User: The target is a multi-ubiquitin domain-containing protein from Bradyrhizobium.

Target sequence: MSDHQHEVRIHIDQKPLHSPNPTTGADLYDLGQVPEGKVLYKEVVGDQEGQLVRIDSPTIHLTEDEHFHSGDAPEKHYIIIVNTDPVVVDHDVLTFDELVKIAFPVLPTGTDPEFTVSFEHAKSIPHHGDLPQGGSVTVKKHGTIFDVDHTNRS

Starting binder: QPTAEEVFRIYSRRIKAAAGNRKQLLIQLARFAIEFVEGGGTEREFRRKLQQILGEITALSEELKRYLFDFYVDVAQDELEEAEEAAAQ

Structure prediction before any mutation:
Amino acid sequence: MSDHQHEVRIHIDQKPLHSPNPTTGADLYDLGQVPEGKVLYKEVVGDQEGQLVRIDSPTIHLTEDEHFHSGDAPEKHYIIIVNTDPVVVDHDVLTFDELVKIAFPVLPTGTDPEFTVSFEHAKSIPHHGDLPQGGSVTVKKHGTIFDVDHTNRS
Amino acid sequence: QPTAEEVFRIYSRRIKAAAGNRKQLLIQLARFAIEFVEGGGTEREFRRKLQQILGEITALSEELKRYLFDFYVDVAQDELEEAEEAAAQ
Repeated sequence: MSDHQHEVRIHIDQKPLHSPNPTTGADLYDLGQVPEGKVLYKEVVGDQEGQLVRIDSPTIHLTEDEHFHSGDAPEKHYIIIVNTDPVVVDHDVLTFDELVKIAFPVLPTGTDPEFTVSFEHAKSIPHHGDLPQGGSVTVKKHGTIFDVDHTNRS
Repeated sequence: QPTAEEVFRIYSRRIKAAAGNRKQLLIQLARFAIEFVEGGGTEREFRRKLQQILGEITALSEELKRYLFDFYVDVAQDELEEAEEAAAQ
């Protein structure tokens, strides 16, 4: 007679372990003794980093001999659009001065430009508008649009 | 609140009309992704509709179409995740 529930053999950091199935994120982190400050990834064919396992997952279904590893939390990155070009940044709050520098990293000598910044699809409120000097915008993970322009006085 | 199908009809025309203006193209694609999700569209439906719209624009290279497709699917996925997080509180 078989039981209603069976343990599943899995591998965490190349150590074979047995887990109830289904399990929770917290239980899987405990089972693997995931170091403080590290996170657990499920190894996925073709994905070098793996799929993040959230510690707060209420239900995780396991497959026999699945492989997991602990590692650093994913790097935060955001993909914004500046003057129609995609740009990767590592933080979600961008200032006027940062956006000007992104758009115009090198200025010619002998100019005195005045800059304007407008945006669309921001996470912060307002979601669109003009960014005053000294202001900042919180961006979405993908696709917040900035238009940075300048004029030179003569 | 327009439905996802109504959003598709509106933005199919707006995106094609914007094909010659990079700034407007990116704005219309972003609005399509956002409003399609707000209208109840699924990621699978969005992928299919976006592929259809981009495929009809002969002025864009195939390389640019692939880039725009992948990028705006990510935008739609962000909107879906935000909607799920809001519902879960």

Model: Every structure and outcome here is a computed prediction, with no lab measurement behind it.

User: The first candidate swaps F to V at position 71, in the binder's fourth helix, where the ring rests against the target's I79, I81 and G143. Is predicted binding lower or higher?

Model: Lower, so the starting design remains the parent, the best design so far. The candidate has no reliable placement on the target. Valine is hydrophobic too, but probably too short to cover the two isoleucines on the target's strand.

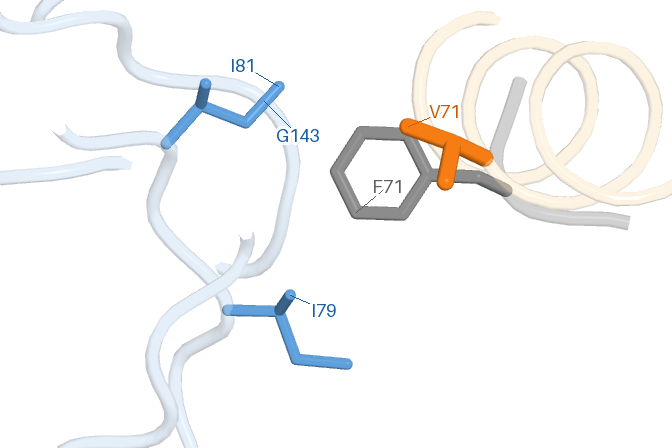
F to V at position 71 beside target I79, I81 and G143, with the old side chain gray, the new one orange and target residues blue. In every panel, a dashed line is a polar contact in that particular model; a bond that most other predictions lack is treated as absent in the text.

User: On the same helix, E79 forms a salt bridge with the target's K140. E to R at position 79: keep or toss?

Model: Toss; predicted binding worsens, and how the two proteins meet becomes uncertain. Arginine puts a positive charge near the lysine, likely turning attraction into repulsion.

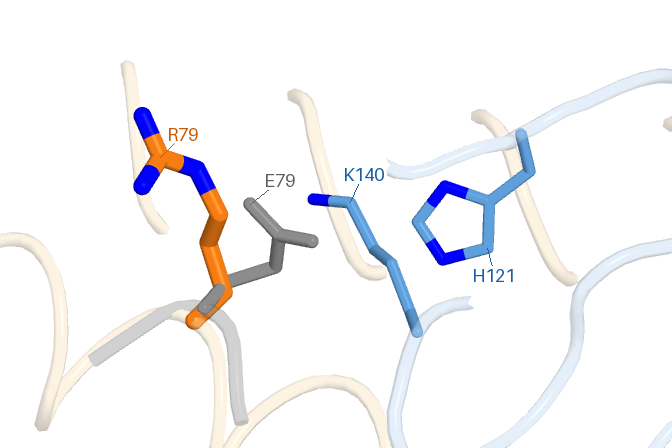
E to R at position 79, laid onto the parent's pose, with target H121 and K140.

User: The binder's E82 also pairs with target K140. True or false: E to D at position 82 would boost affinity.

Model: False; predicted affinity goes down, and no dependable bound arrangement emerges. Aspartate keeps the charge but is one carbon shorter, so it may struggle to reach the lysine.

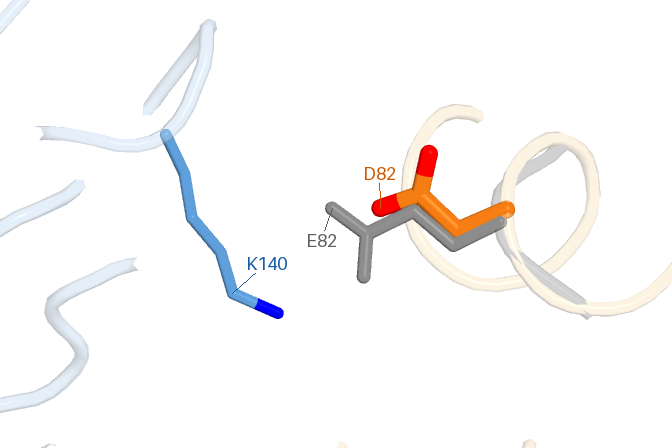
E to D at position 82, overlaid on the parent's pose, with target K140.

User: Take E to D at position 79, changing the other glutamate that bridges to target K140. Does this candidate retain, exceed or fall short of the parent's binding?

Model: It falls short in the prediction, with contacts too uncertain to describe. Since both arginine and aspartate lose ground here, the position seems to need glutamate's length as well as its charge.

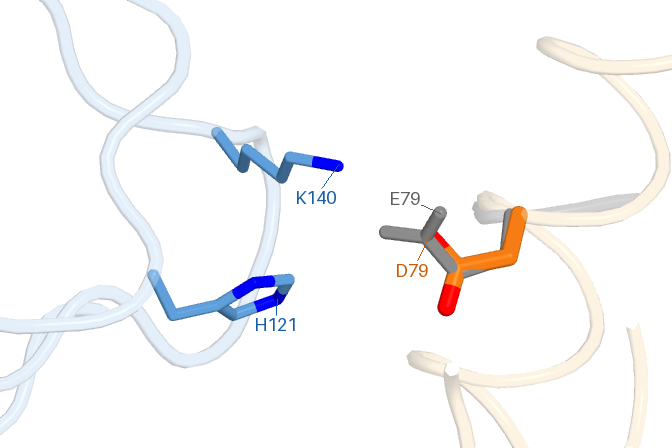
E to D at position 79, set on the parent's pose, with target H121 and K140.

User: The binder's D78 lies against target K141 and H142, hydrogen bonding to the histidine's backbone and side chain. Is D to Y at position 78 a help, a hindrance or neither?

Model: A large hindrance to predicted binding. The candidate finds no convincing seat on the target. A bulky tyrosine probably cannot reproduce the small carboxylate's hydrogen bonds, and it may crowd this target loop.

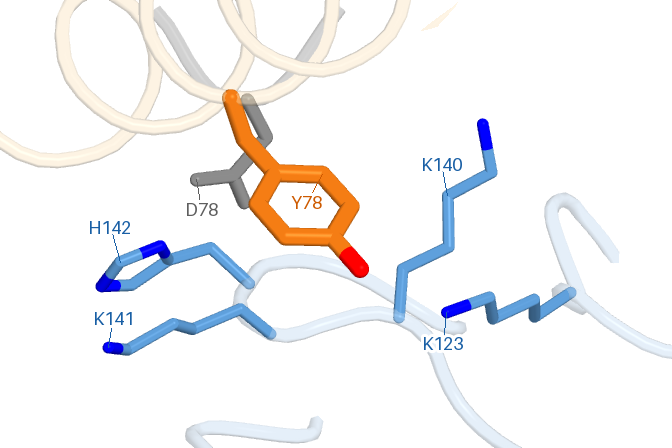
D to Y at position 78, laid onto the parent's pose, with target K140, K141 and H142.

User: Is binding lower or higher after E to K at position 82, which replaces a salt bridge partner of target K140?

Model: Lower, as modelled, and the bound position is unclear. Lysine would face another lysine. Together with the aspartate result, this suggests that position 82 also prefers a long acidic side chain.

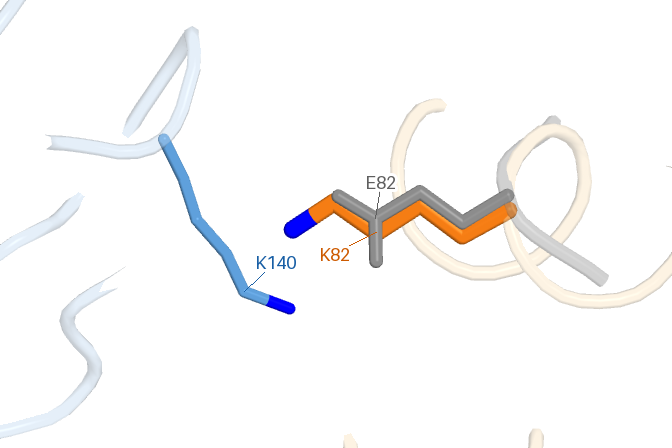
E to K at position 82, overlaid on the parent's pose, with target K140.

User: In the binder's second helix, K23 touches target D147 and forms a salt bridge with it. K to M at position 23: keep or toss?

Model: Keep; predicted binding improves greatly, and this candidate becomes the parent. M23 still touches D147 and also meets the target's loop residues N83 and T84, while binder V75 gains contact with target H121. An uncharged, hydrophobic side chain apparently suits this spot, perhaps because stripping water from lysine costs more than its salt bridge repays.

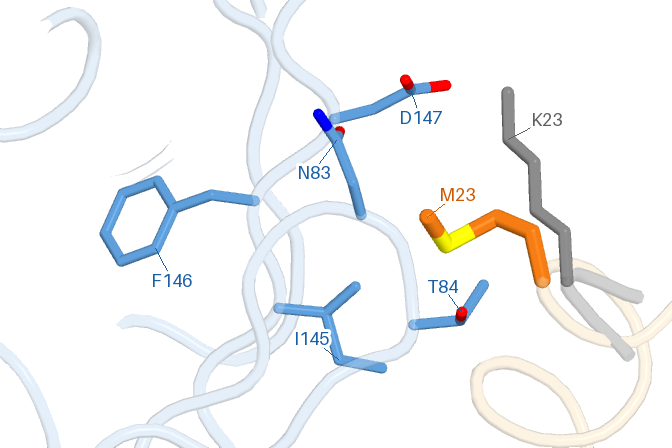
K to M at position 23, with target N83, T84 and D147.

User: In this parent, D78 still sits against target H142 and hydrogen bonds to it. True or false: D to P at position 78 would boost affinity.

Model: False; computed affinity drops sharply, leaving no trustworthy picture of the complex. Proline's side chain cannot make those hydrogen bonds, and its ring likely distorts the fourth helix as well.

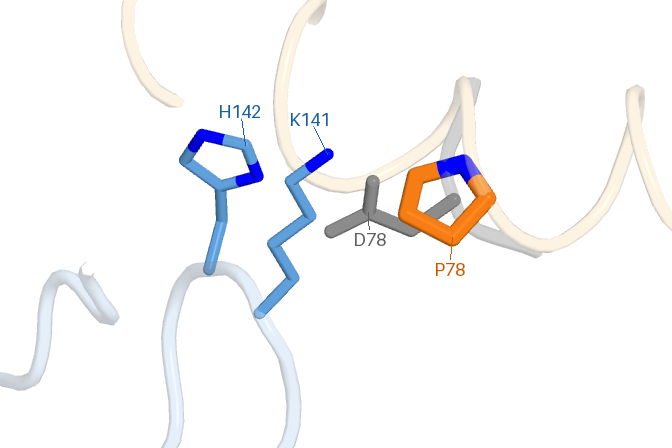
D to P at position 78, set on the parent's pose, with target K141 and H142.

User: The binder's D74, one turn away, also touches target H142. Does D to L at position 74 retain, exceed or fall short of the parent's binding?

Model: It exceeds it by a wide predicted margin, so the parent now carries M23 and L74. Leucine keeps the contact with H142, binder F71 now reaches that histidine too, and binder A30 meets target H121. Leucine plausibly offers the histidine ring a better nonpolar surface, and it also favors a helix more than aspartate does.

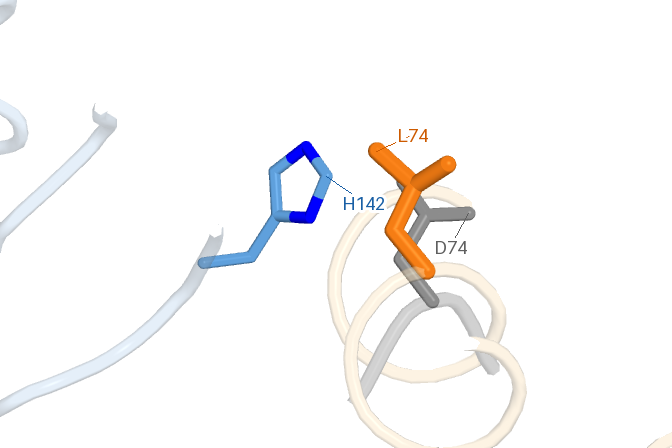
D to L at position 74, with target H142.

User: What is the verdict on M to L at position 23, where methionine touches target N83, T84 and D147: help, hindrance or neither?

Model: Neither, really; predicted binding is about the same, and M23 stays. Of those partners leucine keeps only D147, while binder E82 gains a close contact with target K140. This suggests that methionine's advantage over lysine owes more to its nonpolar character than to reaching N83 and T84.

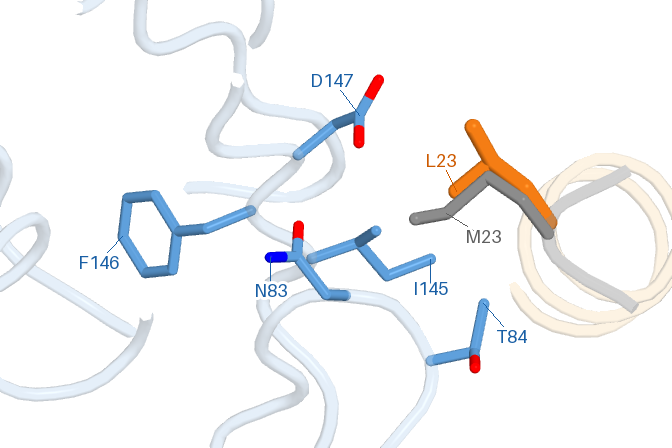
M to L at position 23, with target N83, T84 and D147.

User: The binder's F71 now lies against target I79, I81, H142 and G143. Is binding lower or higher after F to D at position 71?

Model: Far lower in the prediction, with no settled way of docking. Aspartate removes the ring and brings a charge to a largely nonpolar patch, where burying it is probably costly.

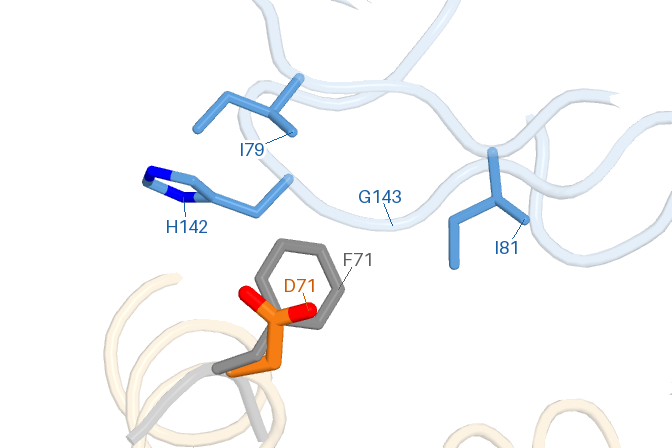
F to D at position 71, laid onto the parent's pose, with target I79, I81, H142 and G143.

User: E84, on the binder's fourth helix, has no consistent contact with the target. E to A at position 84: keep or toss?

Model: Either; predicted binding is essentially unaffected, and the parent keeps E84. Alanine makes no lasting contact either, so the position probably lies outside the binding face.

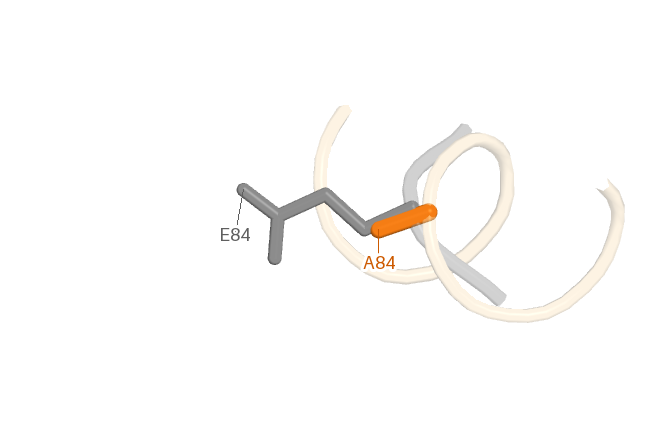
E to A at position 84, with no target residue near enough to draw.

User: L26, in the binder's second helix, nestles against target I81 and T84. True or false: L to S at position 26 would boost affinity.

Model: False; expected affinity falls steeply. Serine only grazes target I81 and I145, and a contact gained between binder Y67 and target P86 does not compensate. The small polar side chain likely leaves a gap where leucine covers hydrophobic surface.

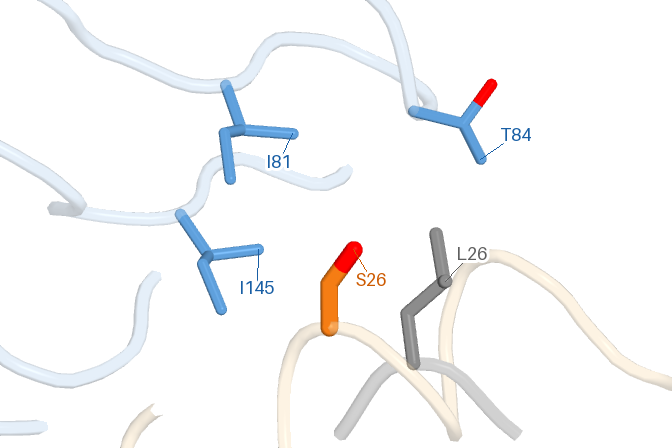
L to S at position 26, with target I81, T84 and I145.

User: Further along that helix, I34 leans on target H121. Does I to T at position 34 retain, exceed or fall short of the parent's binding?

Model: It exceeds it, as computed, and T34 joins M23 and L74 in the parent. Threonine forms a hydrogen bond with H121. Its hydroxyl probably suits the polar edge of the histidine ring better than isoleucine's hydrocarbon does.

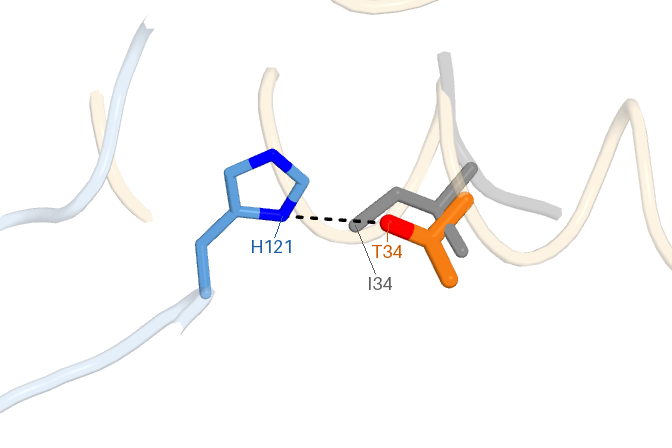
I to T at position 34, with target H121.

User: Is F to Y at position 71 a help, a hindrance or neither? The parent's ring contacts target I79, I81, H142 and G143.

Model: A hindrance to predicted binding, so F71 stays. Tyrosine keeps all those contacts and adds hydrogen bonds to the backbone of target I79 and G143, while binder Y67 gains contact with target P86. The contacts do not explain the loss. One possibility is that burying the hydroxyl costs more than its bonds return.

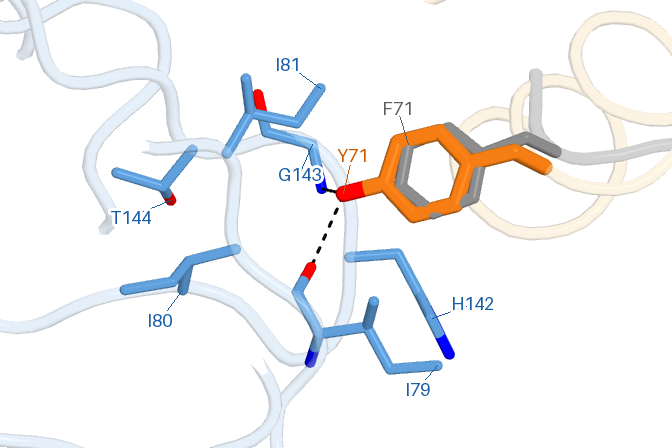
F to Y at position 71, with target I79, I81, H142 and G143.

User: Which design ranks best overall?

Model: The one combining K to M at position 23, I to T at position 34 and D to L at position 74. It is predicted to bind far better than the start, and its interface is modelled with confidence.

Its sequence: QPTAEEVFRIYSRRIKAAAGNRMQLLIQLARFATEFVEGGGTEREFRRKLQQILGEITALSEELKRYLFDFYVLVAQDELEEAEEAAAQ

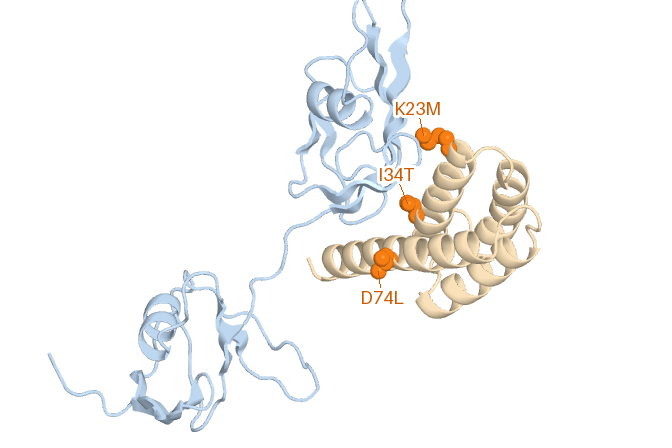
The whole final complex, with the target pale blue, the binder pale orange and the side chains that differ from the start as orange spheres.

User: What does this target want from a binder?

Model: The predictions favor hydrophobic cover for the target strand bearing I79 and I81, supplied by binder F71 and L26. Beside target D147, they prefer methionine or leucine at position 23 to lysine, despite lysine's salt bridge.

At the target's histidines they favor a mix of nonpolar contact and hydrogen bonding: binder L74 and D78 against H142, and binder T34 at H121. Target K140 is best served by long acidic side chains, the glutamates at positions 79 and 82. Binder V75 also touches both histidines and binder R31 pairs with target E120, though no swap tests either.

The swaps to avoid, by these predictions, are valine, aspartate or even tyrosine at 71, serine at 26, tyrosine or proline at 78, and shortening either glutamate at 79 and 82 or reversing its charge.